The small ribosomal subunit protein uS15 presents a binder with a mixed chemical problem. Its helical surface is rich in arginine and lysine, with aliphatic side chains scattered between them, so a partner must accommodate flexible positive charges and nonpolar carbon side by side.

Target sequence: MSITAERKQELIAEYATKENDTGSPEVQVAILTERINNLTDHLRGHNKDHHSRRGLLKMVGLRRRLLSYVQKEDRSRYQDLIKRLGLRK

Starting design, a helical minibinder of 90 residues: SDKVKEYIKQLEEMLEELSKYGDDDDEINELAQDLKNDIQDAKDKLEAYLKSEPDDKAEEYLLDTANVLKNDYKEIIDDLKQAAAERAHQ

Backbone model:
Amino acid sequence: MSITAERKQELIAEYATKENDTGSPEVQVAILTERINNLTDHLRGHNKDHHSRRGLLKMVGLRRRLLSYVQKEDRSRYQDLIKRLGLRK
Amino acid sequence: SDKVKEYIKQLEEMLEELSKYGDDDDEINELAQDLKNDIQDAKDKLEAYLKSEPDDKAEEYLLDTANVLKNDYKEIIDDLKQAAAERAHQ
Repeated sequence: MSITAERKQELIAEYATKENDTGSPEVQVAILTERINNLTDHLRGHNKDHHSRRGLLKMVGLRRRLLSYVQKEDRSRYQDLIKRLGLRK
Repeated sequence: SDKVKEYIKQLEEMLEELSKYGDDDDEINELAQDLKNDIQDAKDKLEAYLKSEPDDKAEEYLLDTANVLKNDYKEIIDDLKQAAAERAHQ
């Protein structure tokens, strides 16, 4: 599932770590999280869509690697990020 | 350390669930194995921590990692379970 350009810009603005930040791990993880959530919802109604399932698993793996990078680099950034994304309870 | 033991049990249950759900699609199986490897790594680190000296910061780090994995992968496991149930009805 894609996201709208407007929604993408909202996520960039919210998760930017600096002015003009369009590609930091925080921005990337935020965009992936939105796409993962949309695709997960899609699969609840379309469980035979194996193409989408492969995409979902790929995005989850990518997000895991980006989160691991942030966690290794800066624990405080990581904790803030997972809290803001709702990935930590 | 009761919370650590609880998380180890939950991660083991997730590994068991993932091991039950094979797929005909080789790529989905490979991607599912990557998820299993991530879960196994988190579980191994928590088990090693139980044998070490208590360290509140190390414990928090490991529990944060495990908690994120649980939340991320629960929905994936549920999807795989539903897909397997649908195949059984075909």

All structures and effects on binding described here came from calculation, not experiment. Each variant was compared with its parent, the best design up to that point. Changed residues belong to the binder, and their contact partners to the target.

## Variant 1

Leu31Asp and Ile76Gln replaced side chains on the second and third helices that both lay against target Leu57, and against Lys58 and Val60 respectively. The predicted effect was strongly negative. No reliable binding arrangement emerged, plausibly because polar groups make poor partners for this hydrophobic patch.

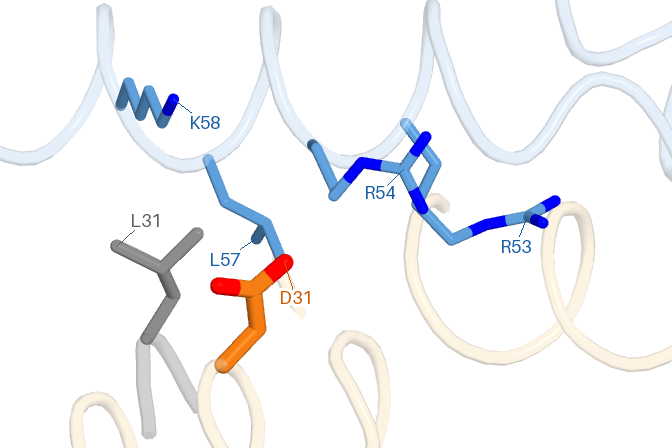
Leu31Asp on the parent's pose, with the old side chain gray, the new one orange and target Arg53, Arg54, Leu57 and Lys58 blue. Only one of the repeated predictions is pictured each time, with dashes for its possible hydrogen bonds; the text goes by what most predictions agree on, which may be fewer bonds.

## Variant 2

Ile28His altered a residue resting on target Arg53 and Arg54, while Val68Ala shortened one touching Ile82 and Leu87. Predicted affinity decreased sharply. The binder could not be placed with confidence, perhaps because nonpolar packing was weakened at two separate sites.

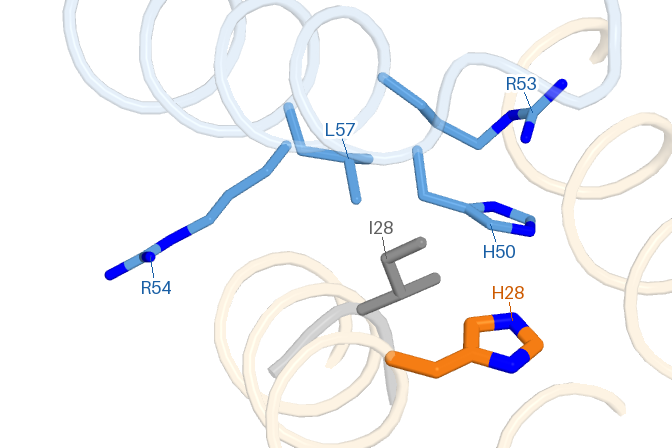
Ile28His beside target His50, Arg53, Arg54 and Leu57.

## Variant 3

Asp25Glu lengthened a loop residue paired with target Arg54, and Glu75Gly removed a side chain touching Thr40. The modelled interface deteriorated severely, leaving its geometry uncertain. Glycine may have destabilized the third helix, although its effect was not isolated.

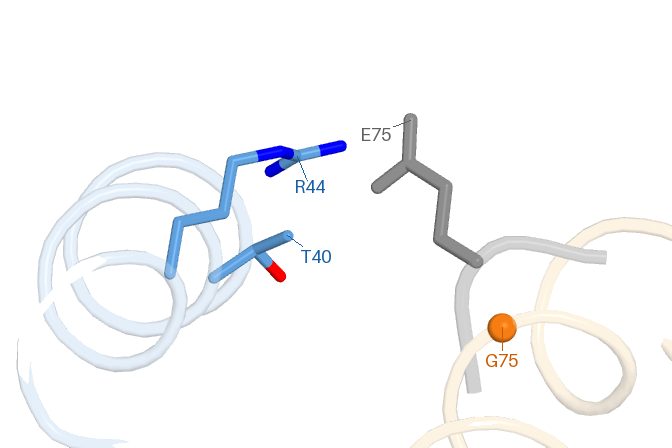
Glu75Gly near target Thr40 and Arg44.

## Variant 4

Val68Leu enlarged the residue against target Ile82 and Leu87, and Asp72Lys reversed a charge paired with Arg63. A large decrease in predicted affinity followed. No dependable pose remained; repulsion between lysine and the nearby target arginines was a likely contributor.

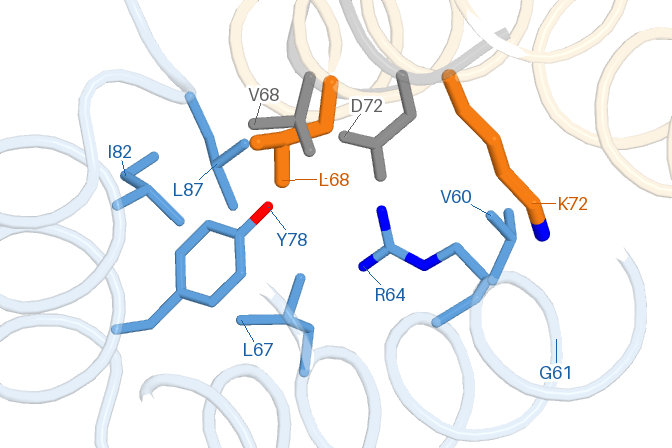
Val68Leu and Asp72Lys on the parent's pose, near target Val60, Arg64, Ile82 and Leu87.

## Variant 5

Glu27Gln and Glu60Tyr replaced acids that formed salt bridges, the first with target Arg54 and Lys58, the second with Arg75. The predicted effect was markedly negative. The complex was poorly defined, possibly because two negative charges facing a basic surface disappeared together.

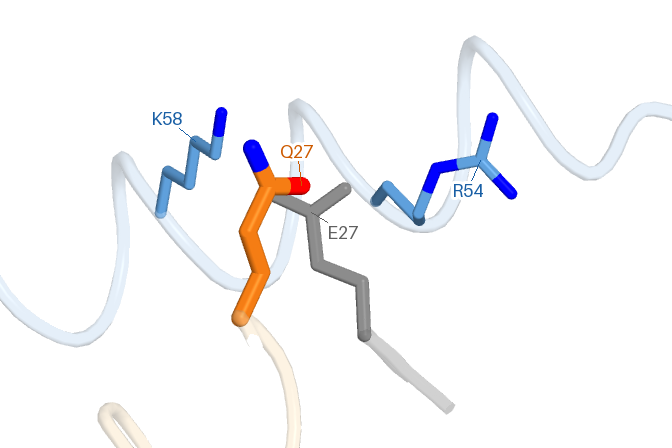
Glu27Gln beside target Arg54 and Lys58.

## Variant 6

Tyr61Ser removed a ring lying against target Gln71 and Arg75, while Asp72Trp replaced the partner of Arg63. The modelled interface deteriorated. In a shifted pose, serine hydrogen-bonded to Arg75 and tryptophan met Val60 and Arg64, apparently too little compensation for the lost ring and salt bridge.

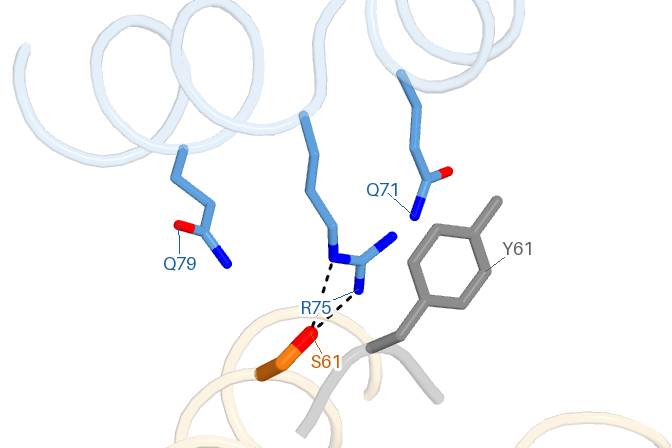
Tyr61Ser with target Gln71, Arg75 and Gln79.

## Variant 7

Asn67Tyr enlarged a residue that only grazed the target's tail, Leu87 to Lys89, and Asp72Gln neutralized the partner of Arg63. Predicted affinity was essentially unchanged. Tyrosine lay against Leu87 and Arg88, while glutamine hydrogen-bonded to Arg63, contacts that may have offset the missing charge.

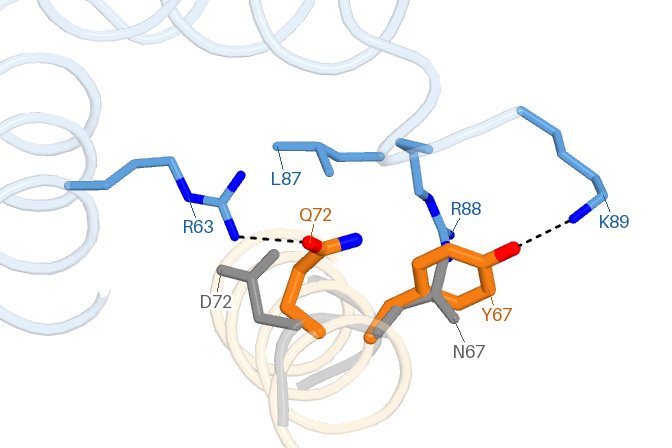
Asn67Tyr and Asp72Gln with target Arg63, Leu87, Arg88 and Lys89.

## Variant 8

Val68Asp introduced an acid where valine touched target Ile82 and Leu87, and Tyr73Trp enlarged a ring resting on Val60. The predicted effect was roughly neutral. The binder adopted a different pose, in which aspartate bonded to Tyr78 and Arg88 and tryptophan had no stable partner. Repositioning probably accommodated the new charge.

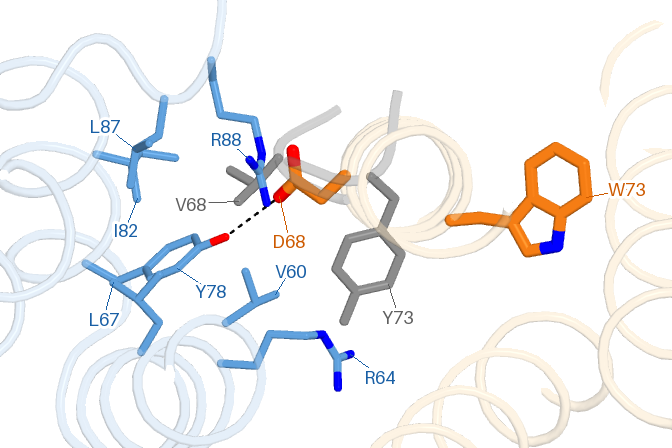
Val68Asp and Tyr73Trp near target Val60, Tyr78, Ile82, Leu87 and Arg88.

## Variant 9

Asp64Gln replaced an acid bonded to target Gln79 and Arg88, and Thr65His a hydrogen-bond partner of Gln71. Predicted affinity decreased. The pose differed and neither new residue held a lasting contact, suggesting that the original pair helped orient the helix.

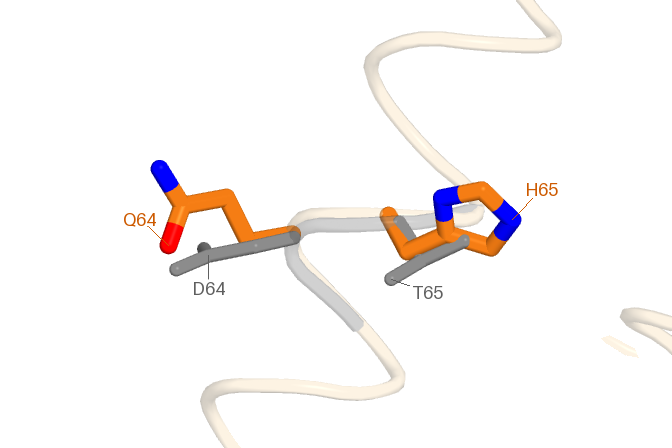
Asp64Gln and Thr65His, with the parent laid onto the new pose and no target residue close enough to draw.

## Variant 10

Glu60Ser shortened the salt-bridge partner of target Arg75, and Asn71Ser a residue that touched Lys89 and bonded to the Leu87 backbone. The modelled interface neither improved nor deteriorated appreciably. Binder Ser71 made little contact, but Ser60 hydrogen-bonded to Arg75, perhaps substituting for the ion pair.

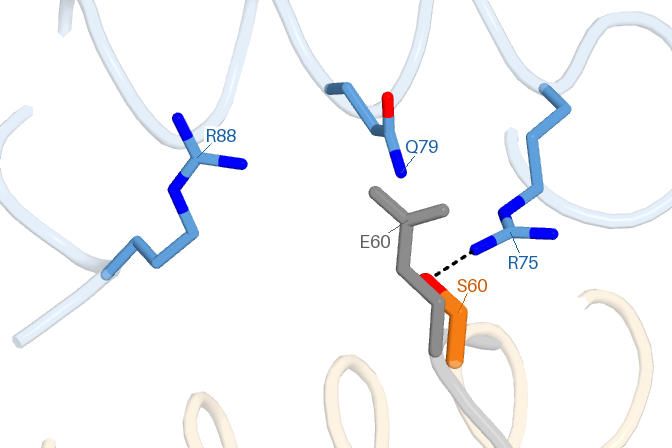
Glu60Ser with target Arg75, Gln79 and Arg88.

## Variant 11

Ile76Val trimmed a side chain against target Leu57 and Val60, while Asp79Tyr replaced an acid that touched Leu43 and paired with Arg53. Predicted affinity increased greatly, and this variant became the parent.

Tyrosine lay across Arg53, Arg54 and Leu57, whereas valine only brushed Leu57. Elsewhere, binder Asp72 gained contact with Val60 and a salt bridge to Arg64. An aromatic ring can cover both leucine and the long arginine side chains, and the smaller valine may have made room for it, but neither change was tested alone.

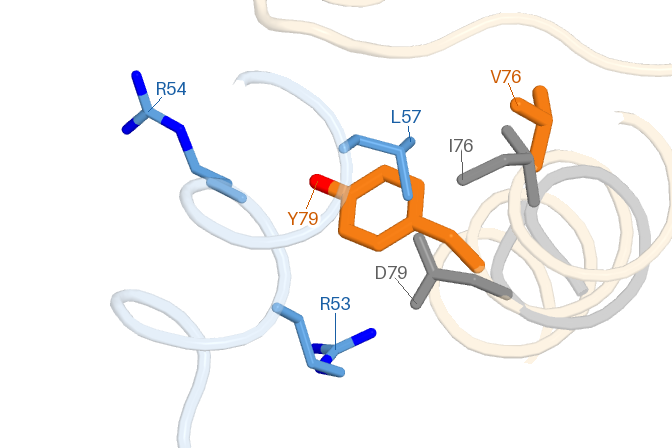
Asp79Tyr and Ile76Val with target Arg53, Arg54 and Leu57, the earlier binder laid onto the new pose.

## Variant 12

Lys57Glu altered a residue with a backbone hydrogen bond to target Arg75, and Gln82Glu one resting on Arg53. There was little predicted effect. Binder Glu82 scarcely reached Asn47, while the backbone bond survived, presumably because it did not depend on the side chain.

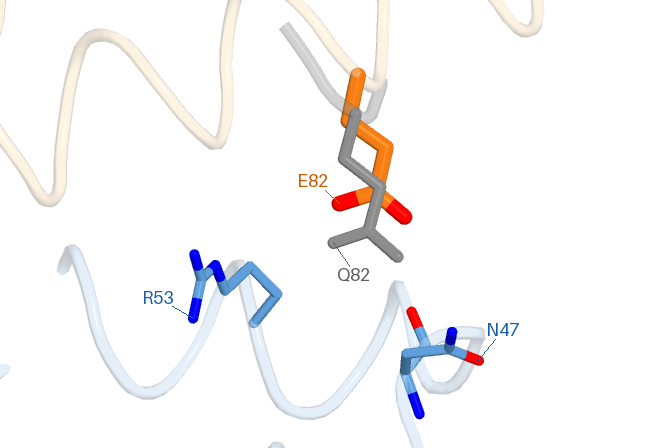
Gln82Glu near target Asn47 and Arg53.

## Variant 13

Asp64Glu extended an acid touching target Ile82 and paired with Arg88, and Gln82Val replaced the residue against Arg53. Predicted affinity held about level. Glutamate kept the salt bridge and bonded to Gln79, while valine met His50, apparently an even exchange.

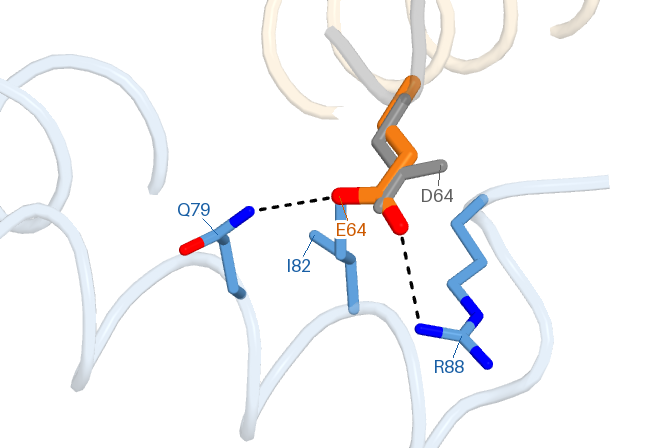
Asp64Glu with target Gln79, Ile82 and Arg88.

## Variant 14

Glu27Asp shortened the partner of target Lys58, and Asp64Ala removed the acid paired with Arg88. The modelled interface was comparable to the parent's. Aspartate retained its salt bridge and alanine still touched Arg88, suggesting that charge at binder position 64 was dispensable here.

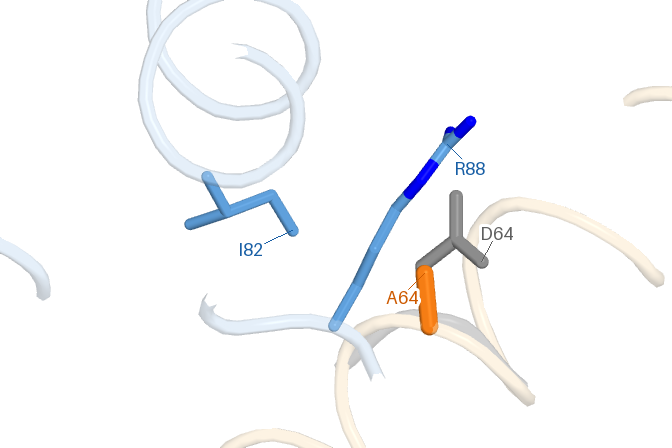
Asp64Ala beside target Ile82 and Arg88.

## Variant 15

Glu75Ile replaced an acid in marginal contact with target Thr40, Leu56, Leu57 and Val60, while Glu86Asp shortened a hydrogen-bond partner of His50. The modelled interface improved, and both changes were carried forward.

Isoleucine settled against Leu56 and Val60, and aspartate preserved the His50 bond. Covering a hydrophobic patch with carbon in place of a poorly engaged charge was the likelier cause, although the two contributions were not separated.

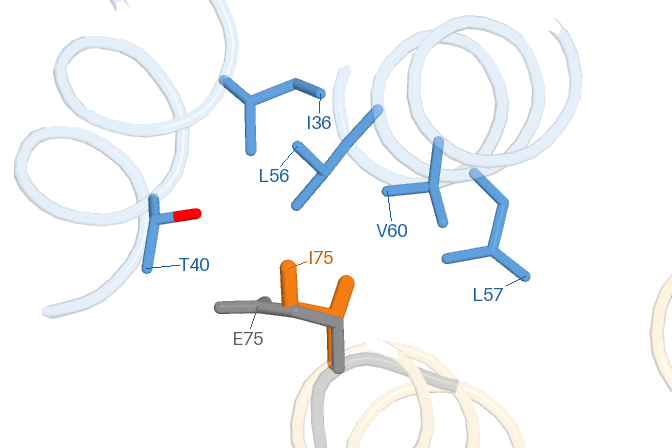
Glu75Ile among target Ile36, Thr40, Leu56, Leu57 and Val60.

## Variant 16

Glu60Gln neutralized an acid now paired with target Arg88, and Asp86Tyr replaced the hydrogen-bond partner of His50. Predicted affinity hardly moved. Glutamine made little contact, but tyrosine lay against His50 and binder Gln82 bonded to Arg53, possibly balancing the losses.

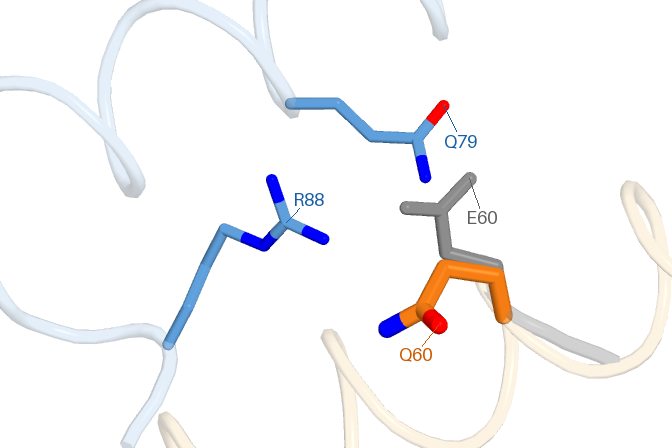
Glu60Gln near target Gln79 and Arg88.

## Variant 17

Leu35Tyr enlarged a residue against target Arg64, and Asp72Leu replaced an acid that touched Val60 and bridged Arg63 and Arg64. The predicted effect was negative. Tyrosine merely skimmed Arg64 and leucine kept only the Val60 contact, so the lost salt bridges probably contributed.

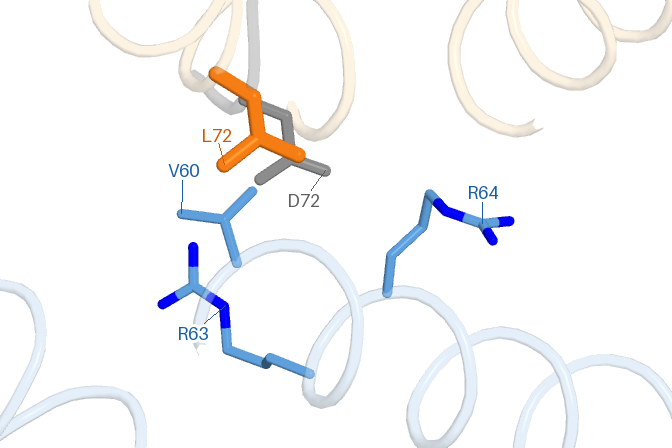
Asp72Leu with target Val60, Arg63 and Arg64.

## Variant 18

Asn67Tyr replaced a residue now bonded to the backbone of target Arg88, while Val68Met lengthened the side chain against Ile82 and Leu87. Predicted affinity decreased. Tyrosine lay along the target's tail and methionine reached Leu67, Tyr78 and Leu87. This packing may not have repaid the loss of the Arg88 backbone bond, of binder Asn71's bond to Leu87, and of binder Asp72's salt bridge to Arg64.

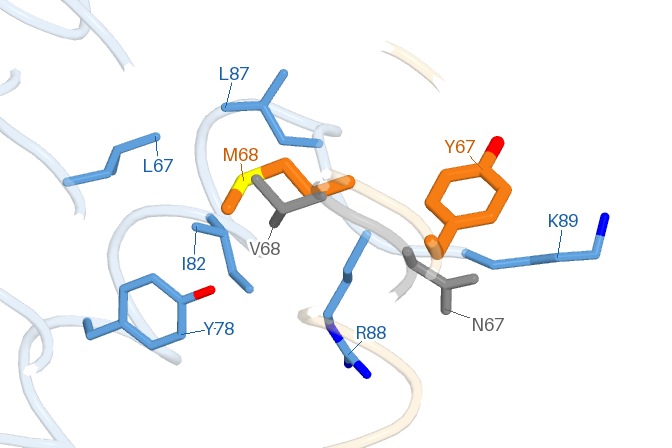
Val68Met and Asn67Tyr with target Leu67, Tyr78, Ile82 and Leu87 to Lys89.

## The resulting design

Variant 15 was the best overall, carrying Glu75Ile, Ile76Val, Asp79Tyr and Glu86Asp. Its modelled interface was confidently defined and far better than that of the starting design.

Final sequence: SDKVKEYIKQLEEMLEELSKYGDDDDEINELAQDLKNDIQDAKDKLEAYLKSEPDDKAEEYLLDTANVLKNDYKIVIDYLKQAAADRAHQ

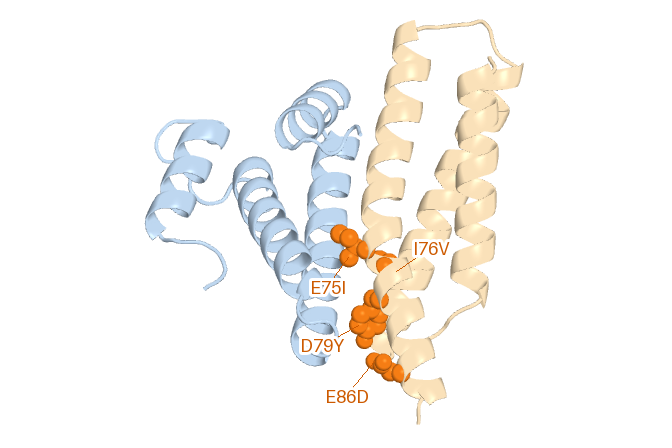
The final complex, with the target pale blue, the binder pale orange and side chains differing from the start as orange spheres.

The predictions favored a nonpolar core flanked by acids. Binder Ile28, Leu31, Ile75 and Tyr79 covered the patch formed by target Leu56, Leu57 and Val60, with the tyrosine, accompanied by Val76, also reaching Arg53 and Arg54. Farther along, binder Val68 met Ile82 and Leu87, and the ring of binder Tyr61 lay against Gln71 and Arg75. The binder's Glu27, Asp38 and Asp72 supplied negative charge to target Lys58, Arg63 and Arg64.

At binder position 72 the predictions favored aspartate or tolerated glutamine, whereas variants bearing lysine, tryptophan or leucine fared worse. Positions 57, 82 and 86 were more permissive. Since all changes came in pairs, these assignments remain inferences, but the models argued against polar replacements for the aliphatic residues around target Leu57, glycine within the third helix, and added bulk that displaced hydrogen bonds to the target's tail.